Engineer: The target is the LuxR-type DNA-binding HTH domain containing protein, from a viral metagenome.
Target sequence: MSKIRIGTDNLDKRLVNPMTESELELVKLLCLPHKLICEKLGISYGALKTRVKRVMDKYGVENQRALIVKVLVMDWLHITDFEYREFADE
Starting antibody, heavy chain (HC) and light chain (LC): VH: EVQLLQSGAELVRPGALVKLSCKASGFDFPNNLTHWVKQRPEQGLEWFGWIYPKTGNTIYDPKFQGKASITADTSSNTAYLQLSSLTSEDTAVYYCAGRDDELEAVAYWGQGTSVTVSS VL: DVLMTQTPLSLPVSLGDQASISCRSSQSLYLHPEDVLLEWYLQKPGQSPKLLIYKVSNRFSGVPDRFSGSGSGTDFTLKISRVEAEDLGVYYCFQESLVTDTFGGGTKLEIK

Predicted structure:
Amino acid sequence: MSKIRIGTDNLDKRLVNPMTESELELVKLLCLPHKLICEKLGISYGALKTRVKRVMDKYGVENQRALIVKVLVMDWLHITDFEYREFADE
Amino acid sequence: EVQLLQSGAELVRPGALVKLSCKASGFDFPNNLTHWVKQRPEQGLEWFGWIYPKTGNTIYDPKFQGKASITADTSSNTAYLQLSSLTSEDTAVYYCAGRDDELEAVAYWGQGTSVTVSS
Amino acid sequence: DVLMTQTPLSLPVSLGDQASISCRSSQSLYLHPEDVLLEWYLQKPGQSPKLLIYKVSNRFSGVPDRFSGSGSGTDFTLKISRVEAEDLGVYYCFQESLVTDTFGGGTKLEIK
Repeated sequence: MSKIRIGTDNLDKRLVNPMTESELELVKLLCLPHKLICEKLGISYGALKTRVKRVMDKYGVENQRALIVKVLVMDWLHITDFEYREFADE
Repeated sequence: EVQLLQSGAELVRPGALVKLSCKASGFDFPNNLTHWVKQRPEQGLEWFGWIYPKTGNTIYDPKFQGKASITADTSSNTAYLQLSSLTSEDTAVYYCAGRDDELEAVAYWGQGTSVTVSS
Repeated sequence: DVLMTQTPLSLPVSLGDQASISCRSSQSLYLHPEDVLLEWYLQKPGQSPKLLIYKVSNRFSGVPDRFSGSGSGTDFTLKISRVEAEDLGVYYCFQESLVTDTFGGGTKLEIK
């Protein structure tokens, strides 16, 4: 049975970061297009999908957006740790 | 020219095991996903799963977990689909399909292998 | 789980008609616009599926310009501006944006 969480849930658990360095490296990049993530990590699309599935399963979320929100809510990553692409045209 | 050549039709009994093959040529098989797709008679396409041949990593549709095993042999550029504990529900055409990572789409399809489960 | 719902299930047309086929996903297919990996396939009777459209709106090599794809988020459309006899068959949408991939249920394009 699933639970809907809000940002104040699990405050007592925020002091422990269970994520590995490899998992953190991946999640910091998840706001980028998958093709660019693959280039930065030197992995294939299949490897990327496999790694994302494993991290989502491990941390009990159903999609990448929820994964990103969870790591921020849990203070496992800070918003400034993420990479994102911004178009330069003004 | 990209080609996916699938093994011949199978007529098997319930409870048997069958292993289908899909030989790739003309593209970078180890580094591109190979998908397996099921189509029952007069029905639609059902995605079974894919394999990344270089590592052997797989993802399956949860509905088919435990029914099938997808493997690959990069030395022969061949993907395999093994179906176990066959029932009449497994009577179908099984396609393999190759992803083109540059295109970012599943572009290449085998001709299909018919599997008939008959008592 | 992601469900891909196609409508209509059957689309009878006269040759030369415009045809429009809808595909709706049970959850959004985008985290980034370049990751909306939504494809359209045509399967003619007795044949393997053939790729028509990839990444929502790009025609695959050799596909006539009477085929066009559009959409975003959860709602996607394939249009055929003037149906020809060679266009008859079953059309499938397919998503690979998410961790698991999904075909739509299919839309049969047939002569009325």
Every structure and every effect on binding discussed here comes from a structure prediction model, not from a laboratory test.
Step 1 combines the mutations HC N57R and HC E104Q, numbering each chain sequentially. What do the old residues touch, and what happens?

Analyst: In the template, HC N57 in CDR-H2 rests against target T50, and HC E104 in CDR-H3 only grazes target K35. Predicted affinity falls sharply, and the template stays. The model finds no binding arrangement it trusts, so there are no new contacts to read. One likely reason is charge: R57 brings a positive side chain to a helix that already carries target K49, K53 and R54.

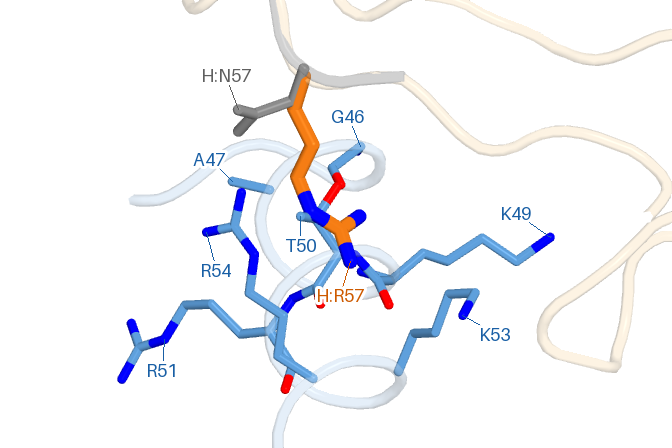
Close-up of HC N57R laid onto the earlier design's pose, with target G46, A47, K49, T50, R51, K53 and R54; old side chain gray, new one orange, target blue. Each close-up shows one of several predicted models, with close polar atoms joined by dashes; only those that persist from model to model count as bonds in the text.

Engineer: Step 2 goes back to that template with HC N31L, HC W50Q and HC D101F.

Analyst: HC W50 in CDR-H2 lies on target G46 and K49. HC N31 in CDR-H1 and HC D101 in CDR-H3 have only slight contact, with target S44 and Y45 respectively. The three mutations together bring a large drop in predicted affinity, so the template is kept. Again no reliable placement emerges. Q50 lacks the broad aromatic surface of W50, which may be part of the loss.

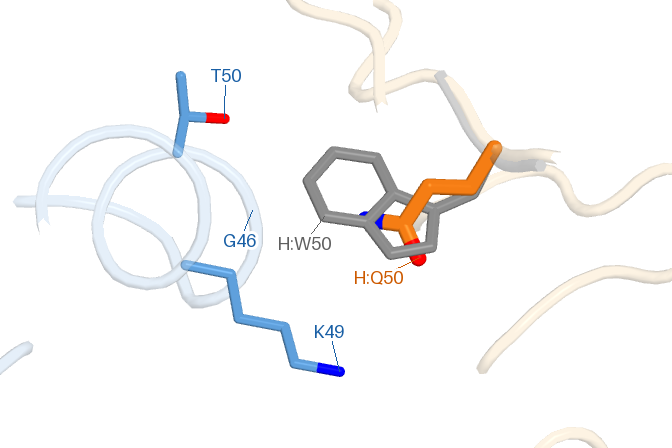
Close-up of HC W50Q laid onto the earlier design's pose, with target G46, K49 and T50.

Engineer: Step 3 is HC Y52N with LC E34K. What is at stake?

Analyst: HC Y52 in CDR-H2 hydrogen-bonds to target S44 and packs against S44 and G46. LC E34 in CDR-L1 packs on target P33 and forms a salt bridge with target R85. Predicted affinity falls steeply, and the template is unchanged. The pose can't be trusted here either. K34 would put a positive charge where E34 paired with positive R85, a plausible cause, though Y52N isn't cleared.

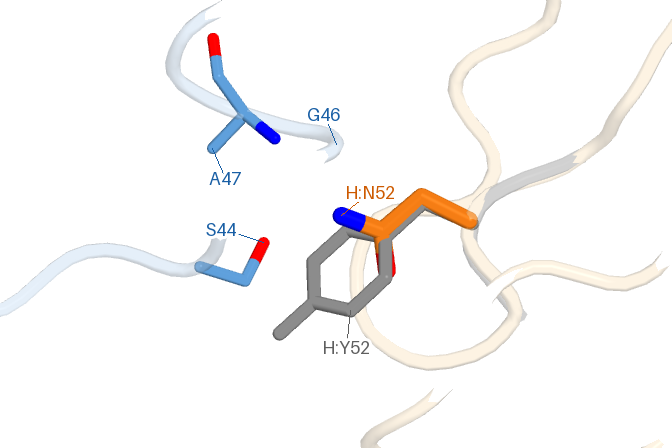
Close-up of HC Y52N laid onto the earlier design's pose, with target S44, G46 and A47.

Engineer: Step 4 pairs HC D101G with LC E96D, which looks conservative.

Analyst: HC D101 merely brushes target Y45. LC E96 in CDR-L3 uses its backbone to hydrogen-bond to target Y45 and K49. Even so, predicted affinity falls a long way, and the template stays. No dependable pose results, and the old contacts don't explain the size of the drop.

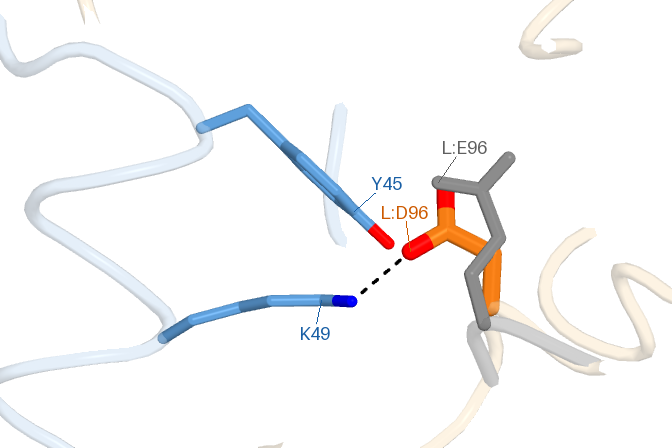
Close-up of LC E96D, with target Y45 and K49.

Engineer: Step 5 returns to HC position 57 with N57D, plus HC D101K.

Analyst: As before, N57 packs on target T50 and D101 has only light contact with Y45. This time predicted affinity rises sharply, and the double mutant becomes the template. D57 keeps T50 and adds a salt bridge with target R54, while K101 settles on nothing. Elsewhere, HC E104 now packs on target K35, although the backbone bonds of LC E96 and L98 are lost. A negative side chain probably suits R54, but the two mutations weren't separated.

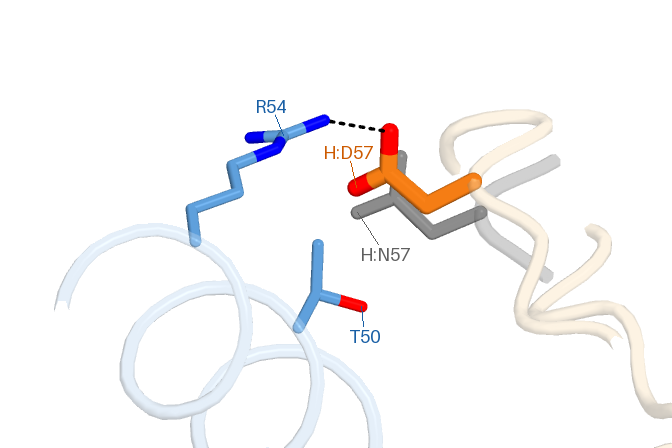
Close-up of HC N57D, with target T50 and R54.

Engineer: Step 6 tries LC E96D again on the new template, with HC T55N.

Analyst: HC T55 has no lasting contact, and LC E96 now only skims target Y45 and K49. Predicted affinity falls heavily, so the template holds. Oddly, D96 gains backbone hydrogen bonds to Y45 and K49 and a salt bridge with K49. HC E104 loses its salt bridge with target K35, but the contacts as a whole don't account for so large a drop.

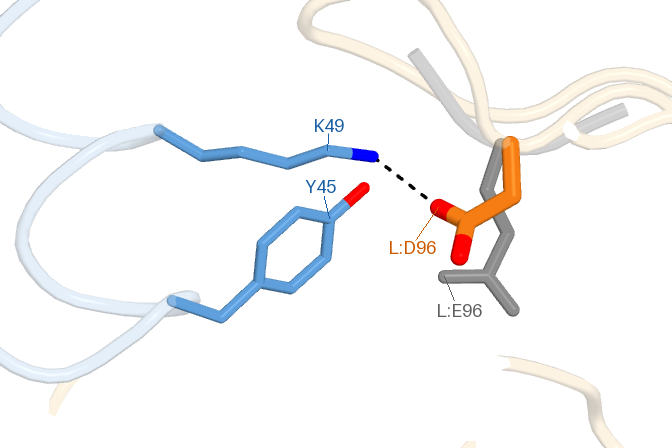
Close-up of LC E96D, with target Y45 and K49.

Engineer: Step 7 trims hydrophobic residues: HC L33A and HC I59P.

Analyst: L33 in CDR-H1 lightly meets target G46 and K49, while I59 in CDR-H2 packs on target K53. Predicted affinity stays about level, and the template is retained. A33 touches nothing steadily and P59 just reaches T50. LC E96 gains a salt bridge with target K49, which may offset the lost packing.

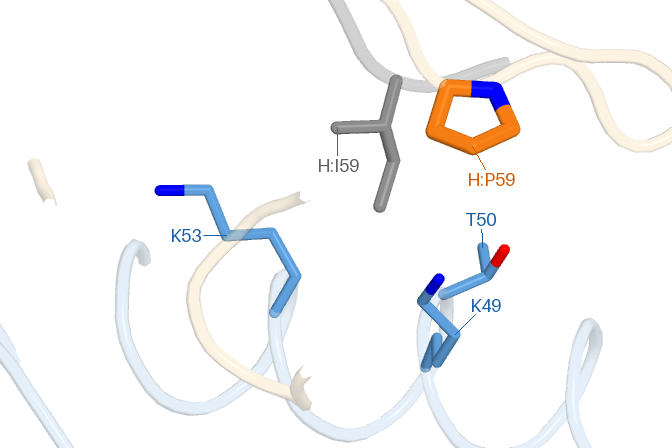
Close-up of HC I59P, with target K49, T50 and K53.

Engineer: Step 8 takes HC D57L, HC R99Q and LC L29D together.

Analyst: D57 holds target T50 and R54, HC R99 packs on target Y45, and LC L29 sits loosely by target Q64 and R65. Predicted affinity falls, and the template remains. L57 still packs on T50 and R54, but it has no charge to pair with R54, a likely cost. Q99 has a weaker hold on Y45. D29 does gain a salt bridge with R65, yet that doesn't rescue the set.

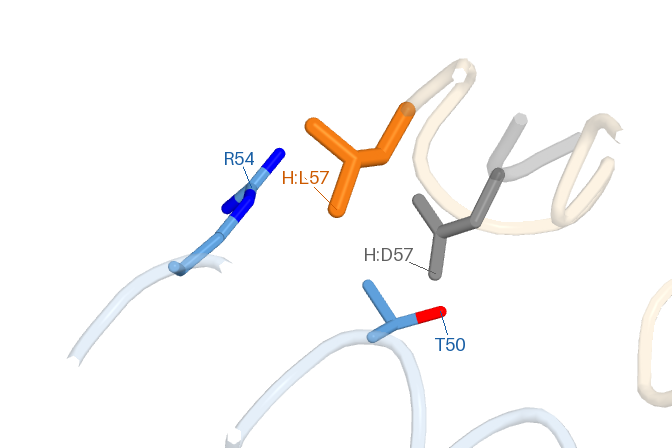
Close-up of HC D57L, with target T50 and R54.

Engineer: Step 9 stays in CDR-L1, with LC S28R, D35N and L37I.

Analyst: S28 makes a backbone hydrogen bond to target R65. D35 packs on target P33 and H34, and its side chain bonds to the H34 backbone. L37 only nears Y45. The trio lowers predicted affinity, leaving the template in place. R28 keeps the backbone bond, N35 keeps its contacts and adds more, and I37 behaves like L37. R28 does set positive charge beside positive R65, which may hurt.

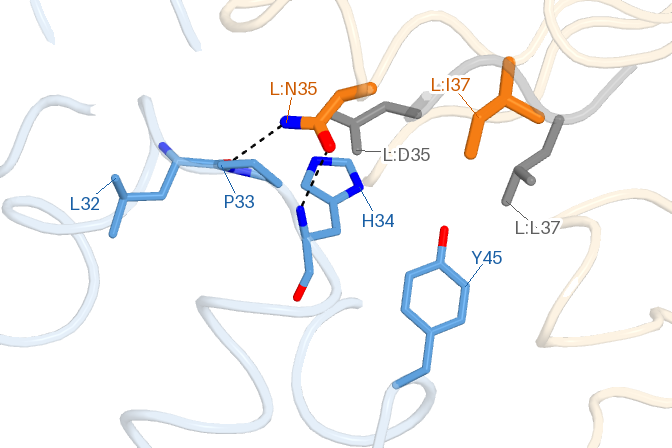
Close-up of LC D35N and L37I, with target L32, P33, H34 and Y45.

Engineer: Step 10 changes two neighbouring acids, LC E34D and LC D35P.

Analyst: E34 packs on target P33 and pairs with R85; D35 holds P33 and H34. There is a sharp fall in predicted affinity, and the template stands. The binder shifts: D34 takes over contacts with P33 and H34 but gives up R85, and P35 touches nothing steadily. Proline can't replace the acid's hydrogen bond, which probably contributes.

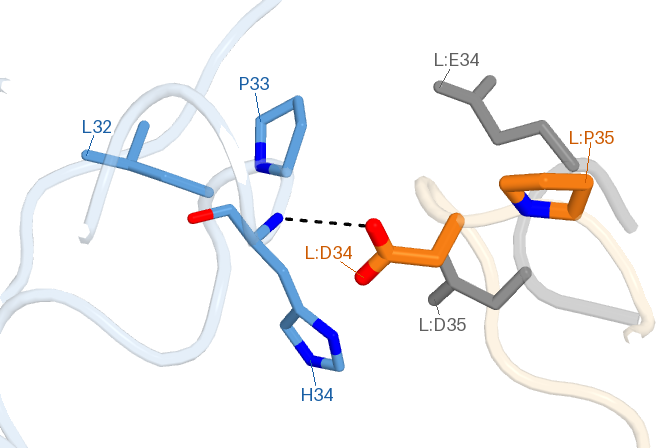
Close-up of LC E34D and D35P, the old binder laid onto the new pose, with target L32, P33 and H34.

Engineer: Step 11 puts an aromatic at that spot, LC D35F, alongside HC R99E.

Analyst: D35 has the same hold on P33 and H34, and HC R99 packs on target Y45. Predicted affinity again drops far, with no change of template. F35 packs on target P33 and K35 but loses the bond to H34, E99 barely meets Y45, and the whole pose moves. Phenylalanine has no polar group to replace that bond, a reasonable partial explanation.

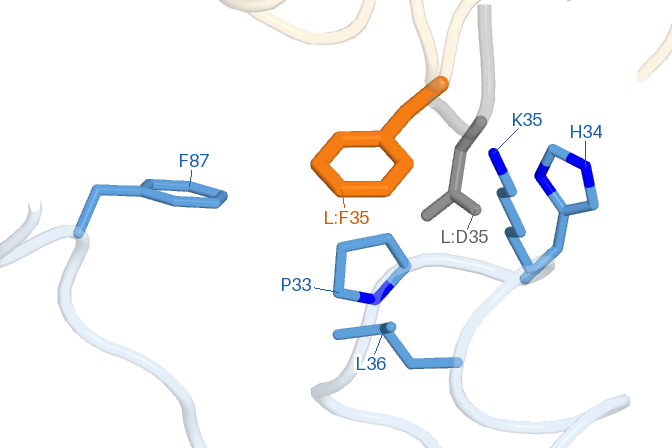
Close-up of LC D35F, the old binder laid onto the new pose, with target P33, H34, K35, L36 and F87.

Engineer: Step 12 is LC S28E with LC L31V.

Analyst: S28 offers its backbone to target R65, and L31 packs on target Q64 and R65. Predicted affinity rises, and this pair becomes the template. E28 packs on R65 and forms a salt bridge with it; V31 packs on target C31, Q64 and I68. The opposite charges of E28 and R65 may help, though V31 could matter as much.

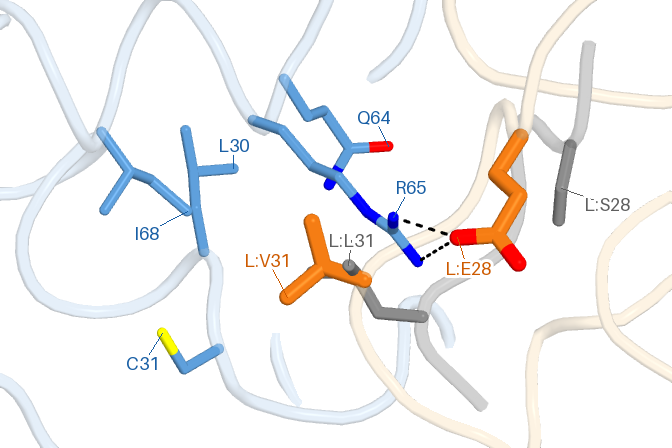
Close-up of LC S28E and L31V, with target L30, C31, Q64, R65 and I68.

Engineer: Step 13 shortens that acid, LC E28D, and adds HC K101G.

Analyst: E28 packs on and pairs with target R65, while HC K101 just grazes K35. Predicted affinity is essentially unchanged, so the template carries on. D28 keeps both contacts with R65, and G101 still skims K35. Keeping the negative charge probably explains the tolerance at position 28.

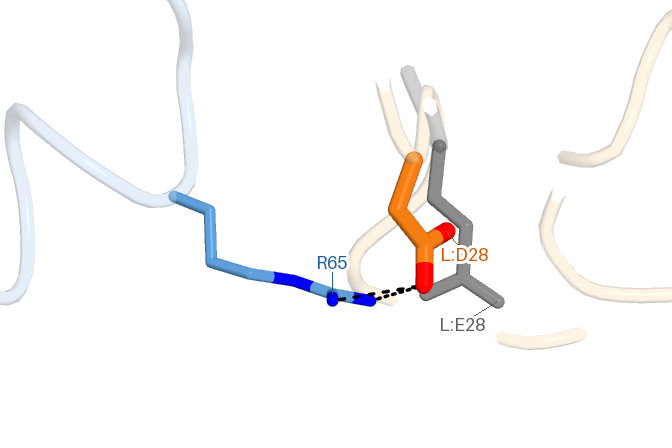
Close-up of LC E28D, with target R65.

Engineer: Step 14 has HC K101E, HC E104Q and LC V31L.

Analyst: K101 has its faint contact with target K35, E104 packs on K35, and V31 covers C31, Q64 and I68. Predicted affinity declines, and the template is kept. Q104 only grazes K35, E101 lightly meets Y45, and L31 returns to Q64 and R65. Neutral Q104 is probably a poorer partner for positive K35, but the three changes can't be untangled.

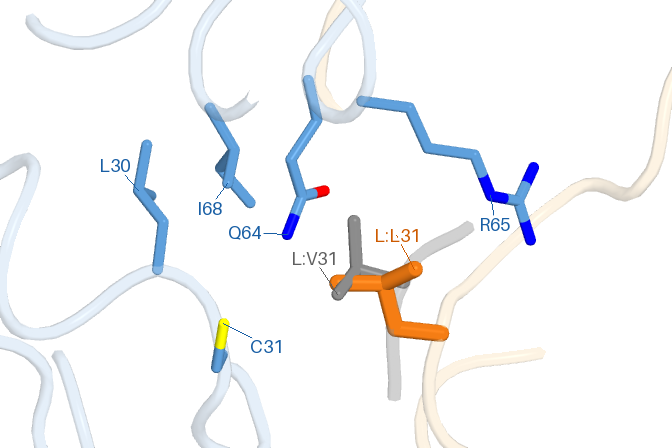
Close-up of LC V31L, with target L30, C31, Q64, R65 and I68.

Engineer: Step 15 revisits HC position 52 with Y52E, plus HC T58K and LC E28S.

Analyst: Y52 now packs on target S44 and G46, T58 lightly touches T50, and E28 holds R65 by charge. Predicted affinity rises, making this the template. E52 hydrogen-bonds to S44 and to the backbone of G46. K58 changes little, and S28 goes back to its backbone bond with R65. HC D57 also gains contacts with G46 and A47. The polar bonds of E52 are the likeliest help, since the R65 salt bridge is lost.

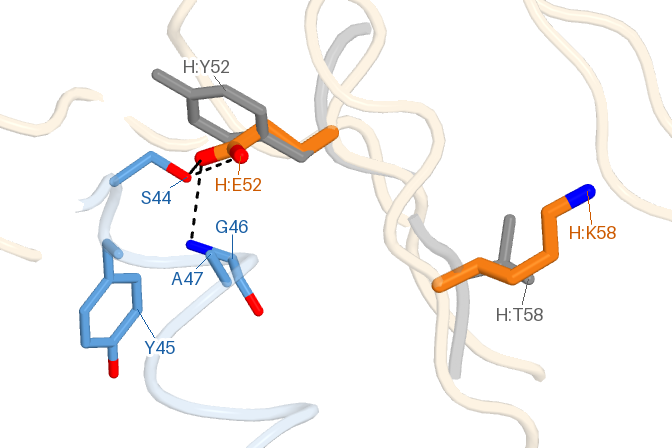
Close-up of HC Y52E and T58K, with target S44, Y45, G46 and A47.

Engineer: Step 16 is HC L33Y, HC I59L and LC D35G.

Analyst: L33 packs on target Y45, I59 on K49, T50 and K53, and D35 on P33 and H34, with hydrogen bonds to H34. Predicted affinity falls dramatically, and the template survives. The model commits to no pose. G35 has no side chain with which to hold H34, a probable contributor.

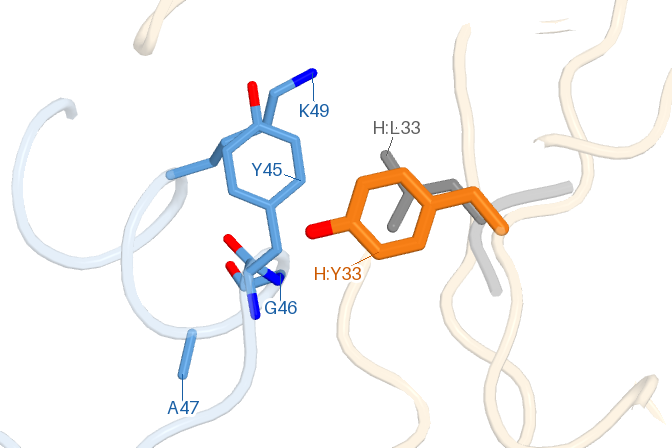
Close-up of HC L33Y laid near target Y45, G46, A47 and K49.

Engineer: Step 17 swaps the new acid for a smaller residue, HC E52T, with LC P33V.

Analyst: E52 bonds to S44 and G46, and LC P33 packs on target F87. Predicted affinity falls, and the template stays. T52 only brushes S44 and G46, while V33 keeps F87. HC D57 also lets go of T50. The shorter, uncharged T52 probably can't replace the bonds of E52.

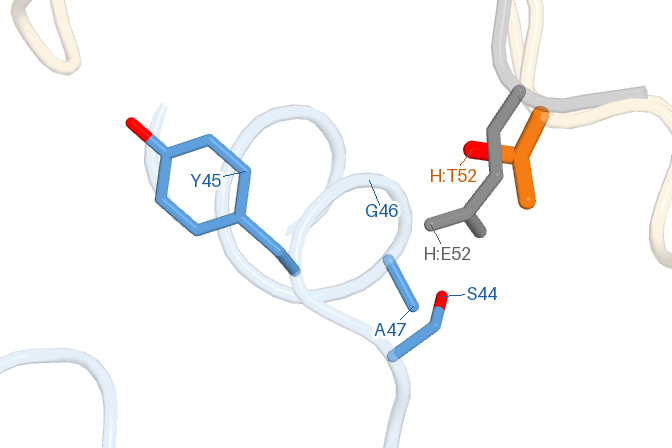
Close-up of HC E52T, with target S44, Y45, G46 and A47.

Engineer: Step 18 is HC R99L, HC K101R and LC S97N.

Analyst: R99 packs on target Y45, K101 skims K35, and the S97 backbone bonds to K49. Predicted affinity barely moves, so the template is not replaced. L99, R101 and N97 each keep the contact of the residue they replace, which fits the flat result.

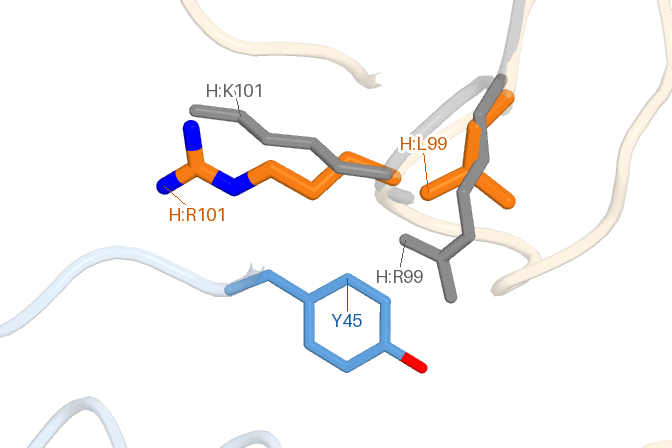
Close-up of HC R99L and K101R, with target Y45.

Engineer: Which design is best overall, and what does it teach?

Analyst: The best is the step 15 design, with predicted affinity far above the start. It carries HC Y52E, N57D, T58K and D101K, and LC L31V.
Final sequences: VH: EVQLLQSGAELVRPGALVKLSCKASGFDFPNNLTHWVKQRPEQGLEWFGWIEPKTGDKIYDPKFQGKASITADTSSNTAYLQLSSLTSEDTAVYYCAGRDKELEAVAYWGQGTSVTVSS VL: DVLMTQTPLSLPVSLGDQASISCRSSQSLYVHPEDVLLEWYLQKPGQSPKLLIYKVSNRFSGVPDRFSGSGSGTDFTLKISRVEAEDLGVYYCFQESLVTDTFGGGTKLEIK

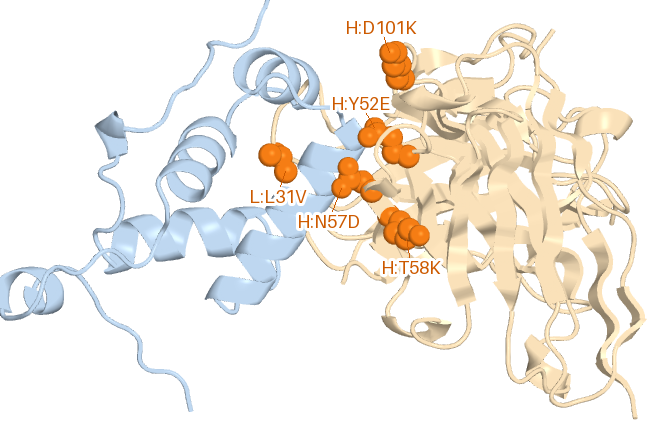
The whole final complex, target pale blue and binder pale orange, with side chains that differ from the start as orange spheres.

Analyst: The predictions favor acids against this target's positive helix and polar loop. At HC 57, D reaches T50 and its neighbours, while R and L both came with losses. At HC 52, E suits S44 and G46; N and T accompanied falls. HC E104 is worth keeping near K35, as both trials of Q went badly. HC W50 offers broad packing on G46 and K49, and its one replacement, Q, came with a sharp fall.

In the light chain, D35 looks most demanding: N, P, F and G all appeared in losing sets, though never alone. E34 pairs with R85, and both K and D there came with sharp falls. E96 is best left alone, for reasons the contacts don't show. Position 28 accepts S, E or D, but R is a risk beside R65. V31 is favored over L, with some doubt. HC 99 tolerates L for packing on Y45, while Q and E came with falls. HC 101 accepts K, G or R. Avoid adding positive charge near R54, R65 or R85, and avoid stripping the polar side chains that hold S44 and H34.